# A nanobody against a DUF7344 domain, one mutation at a time

The surface this nanobody covers is a helix, a short strand and the adjoining loops of a DUF7344 domain-containing protein from Natronorubrum. It is a mixed patch, with acidic side chains interspersed among nonpolar ones. Every structure and outcome here is computed, and none rests on a binding measurement.

Target sequence: MPDTGMISHDEDELLETAVVVLSHPWRRFFARYATRYRSGTFLVDEFATALTDRVVGPLDLTDVQTKLRHVHLPKLADAGLLEYDLVAERISPNYELLDGALDSLRLTVEEIQHERADSEWMGID

Starting nanobody: QVQLQESGGGLVQAGGSLRLSCAASGGTLSLAIVGWFRQAPGKEREFVAASRPFTDRTYYADSVRGRFTISRDNAKNTVYLEMNSLKPEDTAVYYCAATEIYSSRFRQPESYDFWGQGTQVTVSS

Computed backbone of the complex, before any changes:
């Protein structure tokens, strides 16, 4: 049996990735945008327009594009959640890793909640 | 279409310093991840250092951290590798490589599209 129930180094890295993704609302919106349609690749400008319309509001699209290129796309790429072509400005999400990162966070929360319920049920507090 | 040319290699005594240059033509390094790799005889090409566009973030193999520094001069379309405290184990052919795809896989040679011809660094004891 390869799995002993211990959290592996890879599982800790996935959880850290999820925390990075969820620490900023624009990156959370990226996760929703990419996983909702699963349409392969898309342009930075397409995503920036959606982000501006749905999250940031009627603000300067140029400012959103600048912050995406200099801050948020690099953070997502460094976490392995996407690649992007710097010349064509086309985003290629890593759907499998993105799903895994989000599942890791969900499972962690569920484990904590289960432990609390067991403690309350048994009268341990 | 991007062409890379390394220079600055040579023979140096252990403890010495050397500065490698990687000049690009036919394209701009300002839209590229640039990596340095090295290959000793009989060994596979290994990652040394990388620099991303748009940020001051740099990455190093553990074996060179604290001794080597990668830097960019976008005005000269050139990337440098400053090598200090050189050891005989650093003896290798050093390669400059570039890719216009921003990804987390910048330590893997397979992620790079453009390669220089290499420059020999020999560190004598």

Numbering runs sequentially along each chain, without an antibody numbering scheme. On the target, the helix presents R69, H70, P74, A77 and D78, the strand runs from E83 to D85, and L86 and V87 follow in a loop.

The nanobody's CDR3 lies along this strand, with main-chain hydrogen bonds from E100 to target L86 and from Y102 to target Y84. Its R52 and R105 form salt bridges with target D78 and E83, respectively. Each candidate is compared with the template, meaning the best design so far.

## A32E

This CDR1 candidate ranks far worse than the starting design. A32 only grazes target L86, and with glutamate the nanobody has no reliable pose, so there are no new contacts to read. A carboxylate is plausibly unwelcome beside a leucine on an already acidic surface.

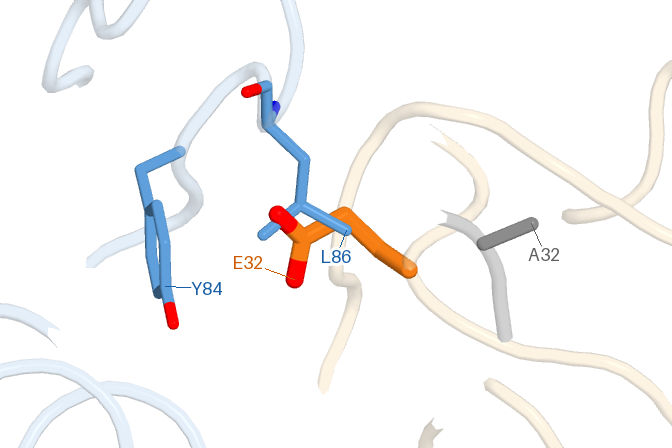
A32E near target Y84 and L86, with the variant overlaid on the earlier pose, the old side chain gray, the new one orange and target residues blue. Only one of the repeated predictions is pictured each time, with dashes for its possible hydrogen bonds; only those that persist from model to model count as bonds in the text.

## E100Q

Glutamine at this CDR3 position ranks higher and becomes the template. Like the glutamate, it hydrogen-bonds through its backbone to target L86 and packs against V87. Elsewhere, the nanobody's Y102 loses its hydrogen bond to target D78. The contacts show no gain, so the likeliest explanation is electrostatic: the amide keeps the shape while removing a negative charge near target D85.

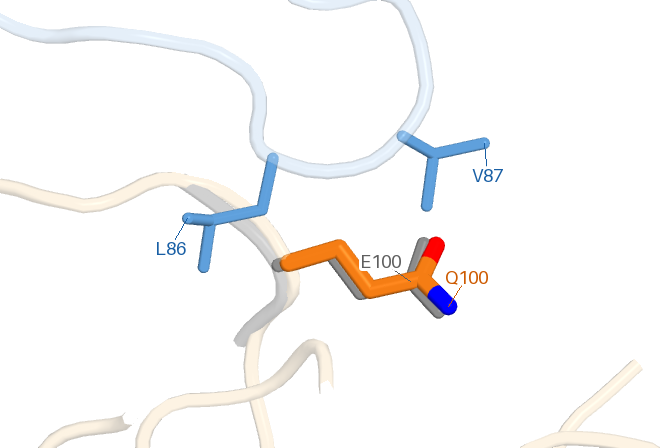
E100Q beside target L86 and V87.

## P53L

The ranking hardly moves with leucine at this CDR2 position, and proline stays. P53 rests against target L86, whereas L53 only brushes it. Around it, nanobody A32 gains contact with L86, F54 reaches target P74, and Y102 recovers its bond to D78, but L31 leaves target V87 and Y102 leaves L86. These gains and losses may simply cancel.

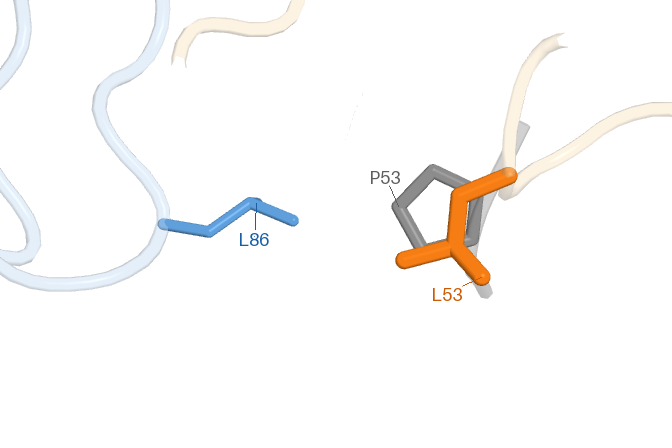
P53L next to target L86.

## F54V

This candidate ranks level with the template, which is retained. The nanobody's F54 spans target H70 and L86, while valine reaches H70 alone. Losing the L86 contact at no apparent cost suggests that the aromatic ring contributes little on balance.

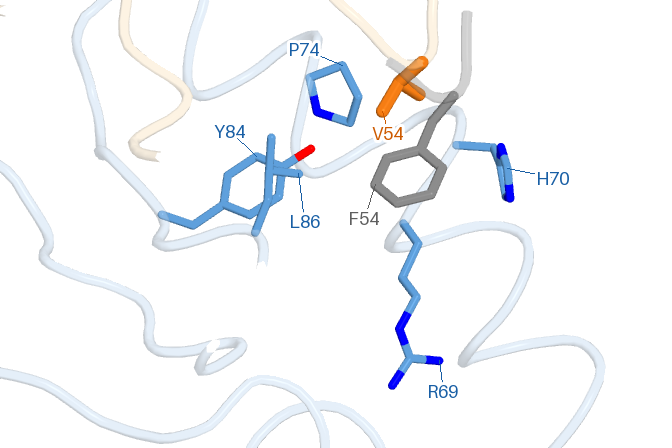
F54V with target R69, H70, P74, Y84 and L86.

## L31P

Proline in CDR1 ranks far lower. The nanobody's L31 packs against target V87, but P31 makes only a glancing contact with L86. Proline lacks leucine's reach and restricts the backbone, and either could spoil the fit against this nonpolar loop.

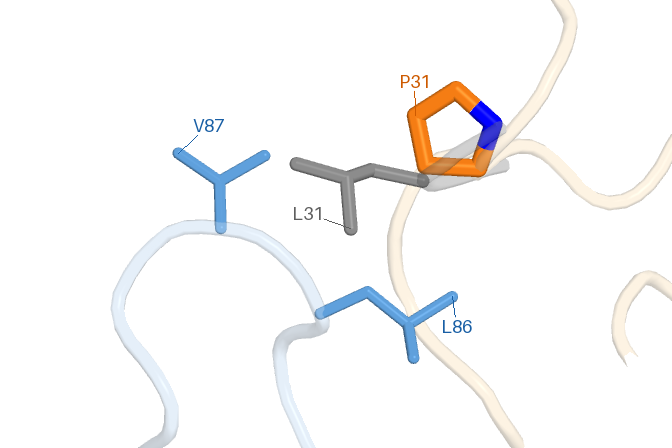
L31P facing target L86 and V87.

## A32I

With isoleucine at 32 the candidate ranks better, and it takes over as template, carrying Q100 along. I32 touches target L86 as lightly as alanine does, but its neighbor L31 now packs against that leucine. The benefit therefore looks indirect, with the branched side chain perhaps bracing CDR1 in a useful position.

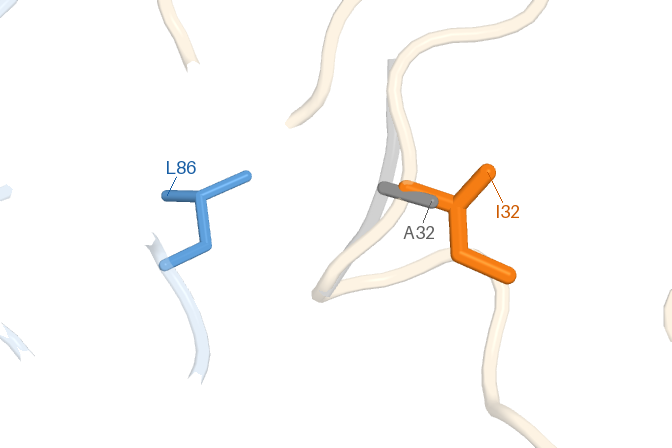
A32I near target L86.

## I33T

Threonine one position along ranks lower. I33 skims target L86, and T33 has no persistent contact with the target. Nanobody L31 also comes off L86, while Q100 packs against and hydrogen-bonds to target D85, and S103 bonds to E83. The added polar contacts apparently do not repay the weaker nonpolar packing.

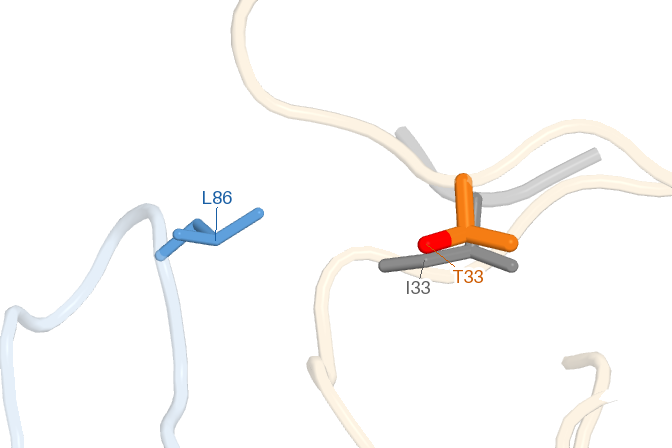
I33T near target L86.

## L31T

This candidate ranks worse than the template. Where L31 lies against target L86, the shorter, polar threonine scarcely reaches it. Nanobody I33 moves onto L86, T55 meets target H70, and Q100 bonds to D85, without making up the difference. Together with the proline result, this suggests that position 31 needs leucine's nonpolar reach.

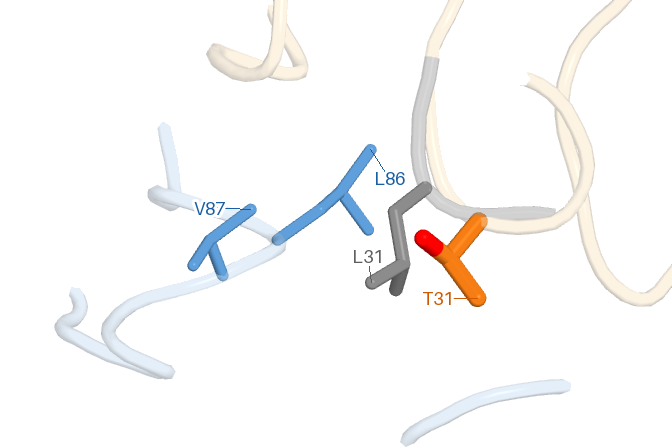
L31T facing target L86 and V87.

## I32M

Methionine ranks below isoleucine at position 32. Both are marginal contacts for target L86, but with methionine, nanobody L31 loses its packing there. F54 picks up target R69, and Q100 packs and hydrogen-bonds at D85. Hydrophobicity alone seems insufficient, and a flexible, unbranched chain may support CDR1 less well.

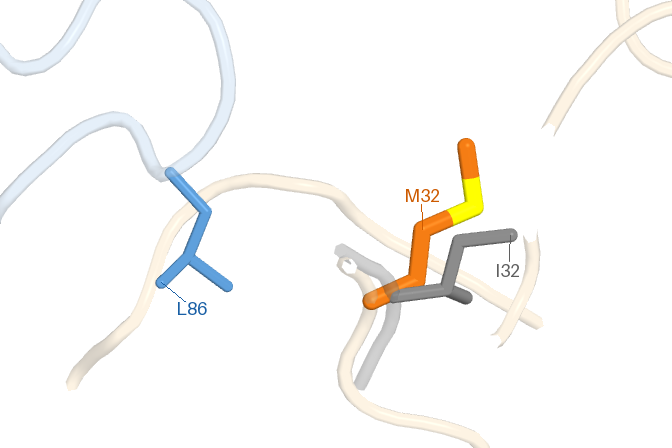
I32M near target L86.

## S103T

Adding a methyl group at this CDR3 position lowers the ranking. S103 packs against target E83, and T103 keeps that contact and adds a hydrogen bond to it. The contacts do not explain the loss, though an exposed hydrogen bond often earns little because it replaces bonds to water.

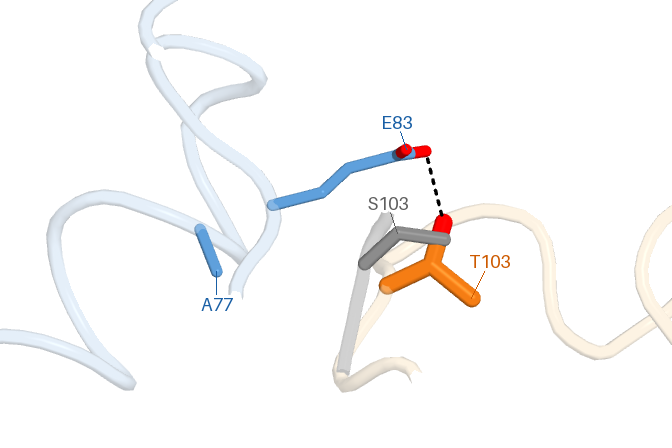
S103T with target A77 and E83.

## P53V

Valine at 53 ranks worse. In the present template, P53 has only a slight contact with target L86. Valine packs against that leucine, as does nanobody I33 in this candidate. Since more contact does not help, proline's value may lie in shaping the CDR2 backbone.

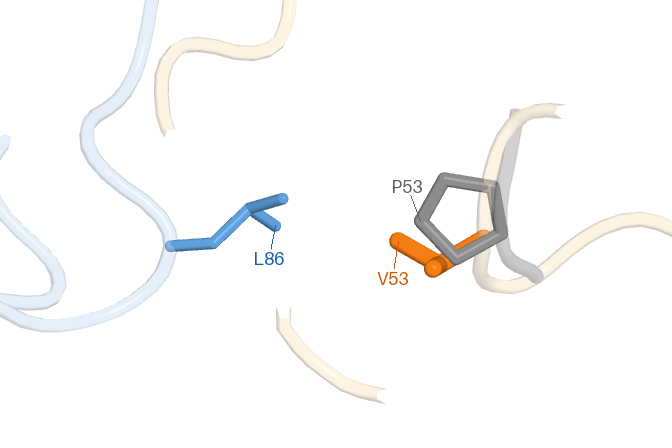
P53V next to target L86.

## P53I

Isoleucine likewise ranks lower than proline. It turns the light touch on target L86 into real packing, while nanobody I33 joins it there, F54 reaches target Y84, and Y102 bonds to D78. Again the added contacts fail to account for the outcome. With I32 in place, the loop may depend on proline's compact ring.

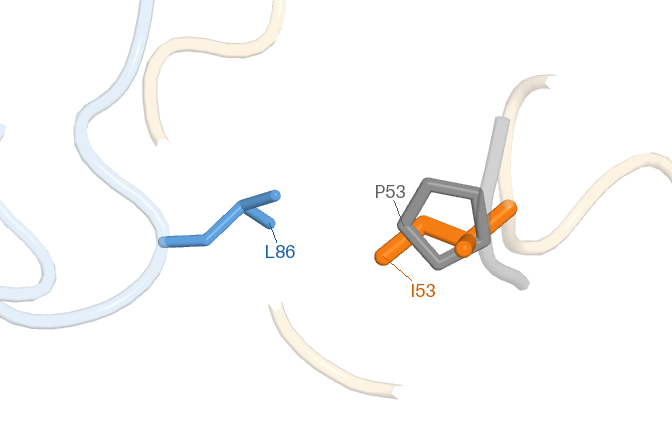
P53I next to target L86.

## I101R

Arginine at this CDR3 position ranks far worse. In the template, I101 nestles against target E83 and D85. Arginine might seem a natural partner for those acids, yet it only skims them and Y84, forming no salt bridge, and nanobody L31 loses L86. The site appears to reward a close fit over complementary charge.

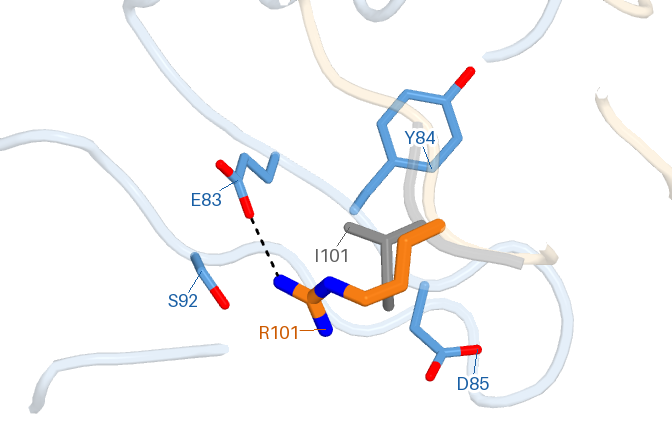
I101R with target E83, Y84, D85 and S92.

## I101F

Phenylalanine also ranks far below the template. It keeps isoleucine's contact with target D85 but gives up E83. Nanobody I33 replaces L31 against target L86, and Q100 packs and hydrogen-bonds at D85. A flat ring evidently cannot stand in for isoleucine, whose branched shape may also suit the extended backbone here.

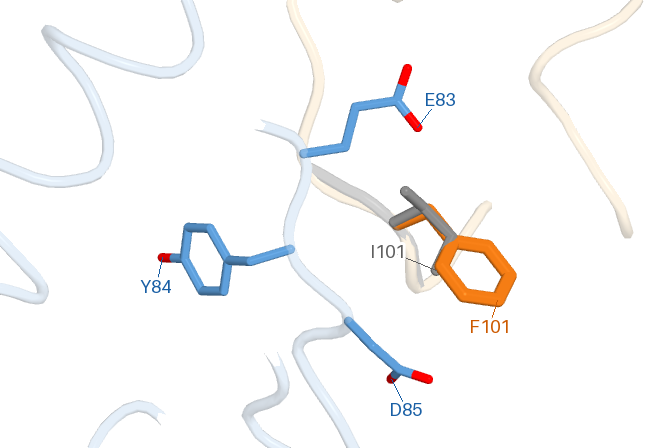
I101F against target E83, Y84 and D85.

## I101Y

The ranking falls steeply with tyrosine too. Y101 holds target D85 but not E83, nanobody L31 leaves L86, and Y102 leaves target P74. New contacts from I33 to L86, and hydrogen bonds from Q100 to D85 and between F54 and H70, the latter involving backbone, do not compensate. All these larger replacements for I101 loosen the E83 contact and disturb CDR1, which points to a problem of shape.

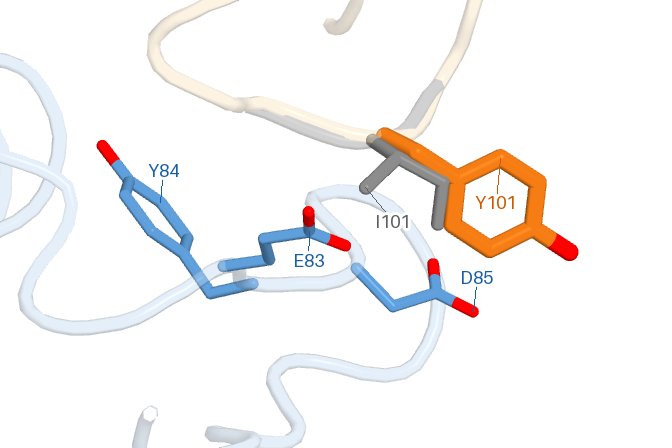
I101Y against target E83, Y84 and D85.

## F54V with I32 present

This time valine ranks higher, and the candidate becomes the template. As before, position 54 keeps target H70 and releases L86, but now nanobody T55 also settles against target P74. The smaller side chain may let CDR2 sit closer to the helix. Only A32I separates this background from the one where F54V makes no difference, so its effect appears to depend on CDR1.

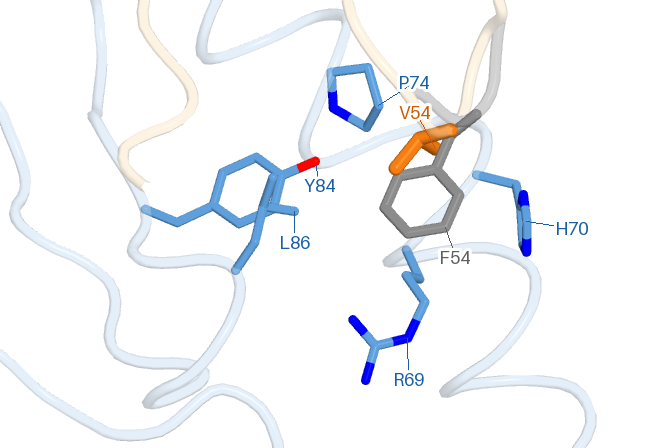
F54V in the I32 background, with target R69, H70, P74, Y84 and L86.

## P53L with I32 and V54 present

Leucine at 53 now ranks far lower. P53 lightly touches target L86, whereas the leucine candidate cannot be placed on the target with confidence. The same mutation is neutral alongside A32 and F54, so the new surroundings seem more reliant on proline. The valine and isoleucine results implicate I32, although this candidate cannot separate its influence from that of V54.

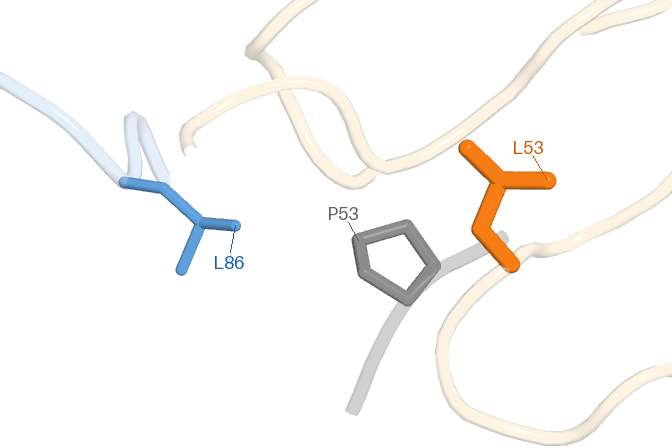
P53L in the I32 and V54 background, near target L86.

## Y102L

Leucine in the middle of CDR3 ranks worse, so tyrosine stays. Y102 packs against target P74, A77, Y84 and L86. Leucine preserves most of this, including the main-chain bond to Y84, but falls short of L86. Nanobody S104 gains a main-chain bond to target A77, yet the ring's span from helix to loop seems to be worth more.

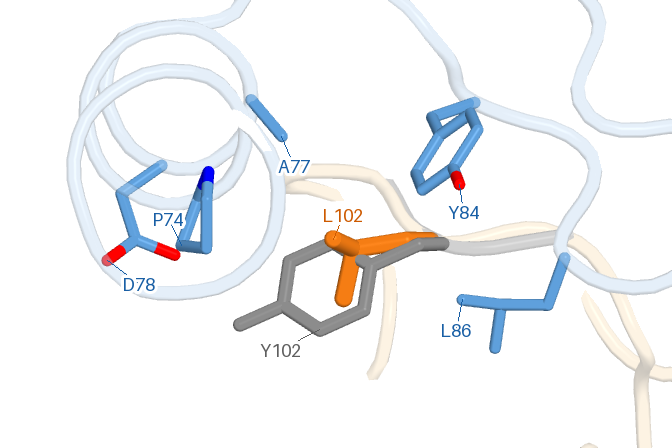
Y102L among target P74, A77, D78, Y84 and L86.

## The final design

The best design carries A32I, F54V and E100Q. It ranks far higher than the starting nanobody, and its interface is predicted with confidence.

Final nanobody: QVQLQESGGGLVQAGGSLRLSCAASGGTLSLIIVGWFRQAPGKEREFVAASRPVTDRTYYADSVRGRFTISRDNAKNTVYLEMNSLKPEDTAVYYCAATQIYSSRFRQPESYDFWGQGTQVTVSS

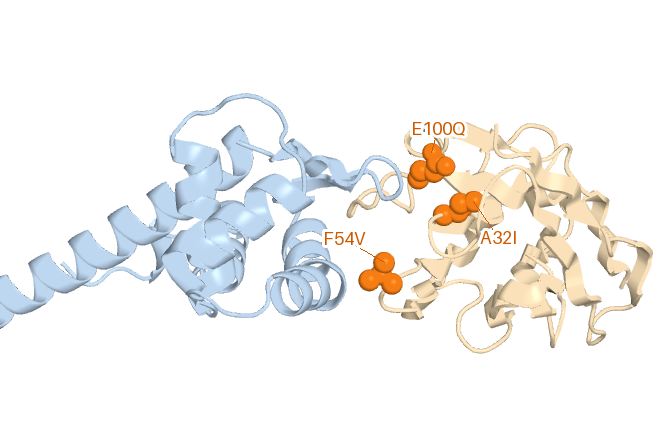
The final complex, with the target pale blue, the nanobody pale orange and the side chains that differ from the start shown as orange spheres.

## What this target wants from a binder

The predictions favor a CDR3 that pairs its backbone with target Y84 and L86. Along it, they prefer neutral glutamine to glutamate at 100, isoleucine at 101 against target E83 and D85, tyrosine at 102 bridging helix and loop, and serine at 103. The nanobody's R52 and R105 keep their salt bridges to target D78 and E83, and S104 rests on D78, though none of these positions is tested by mutation.

Around target L86 and V87, the models favor nonpolar side chains: leucine at nanobody position 31, apparently supported by isoleucines at 32 and 33. In that setting CDR2 does best with proline at 53 and a small valine at 54 on target H70, with T55 against P74.

The changes predicted to hurt are an acid at 32, proline at 31, threonine at 31, 33 or 103, arginine or an aromatic at 101, and replacement of P53 once I32 is present. Extra contacts are a poor guide on their own: the hydrogen bond from Q100 to target D85 appears only in candidates that rank lower, often as L31 slips off L86.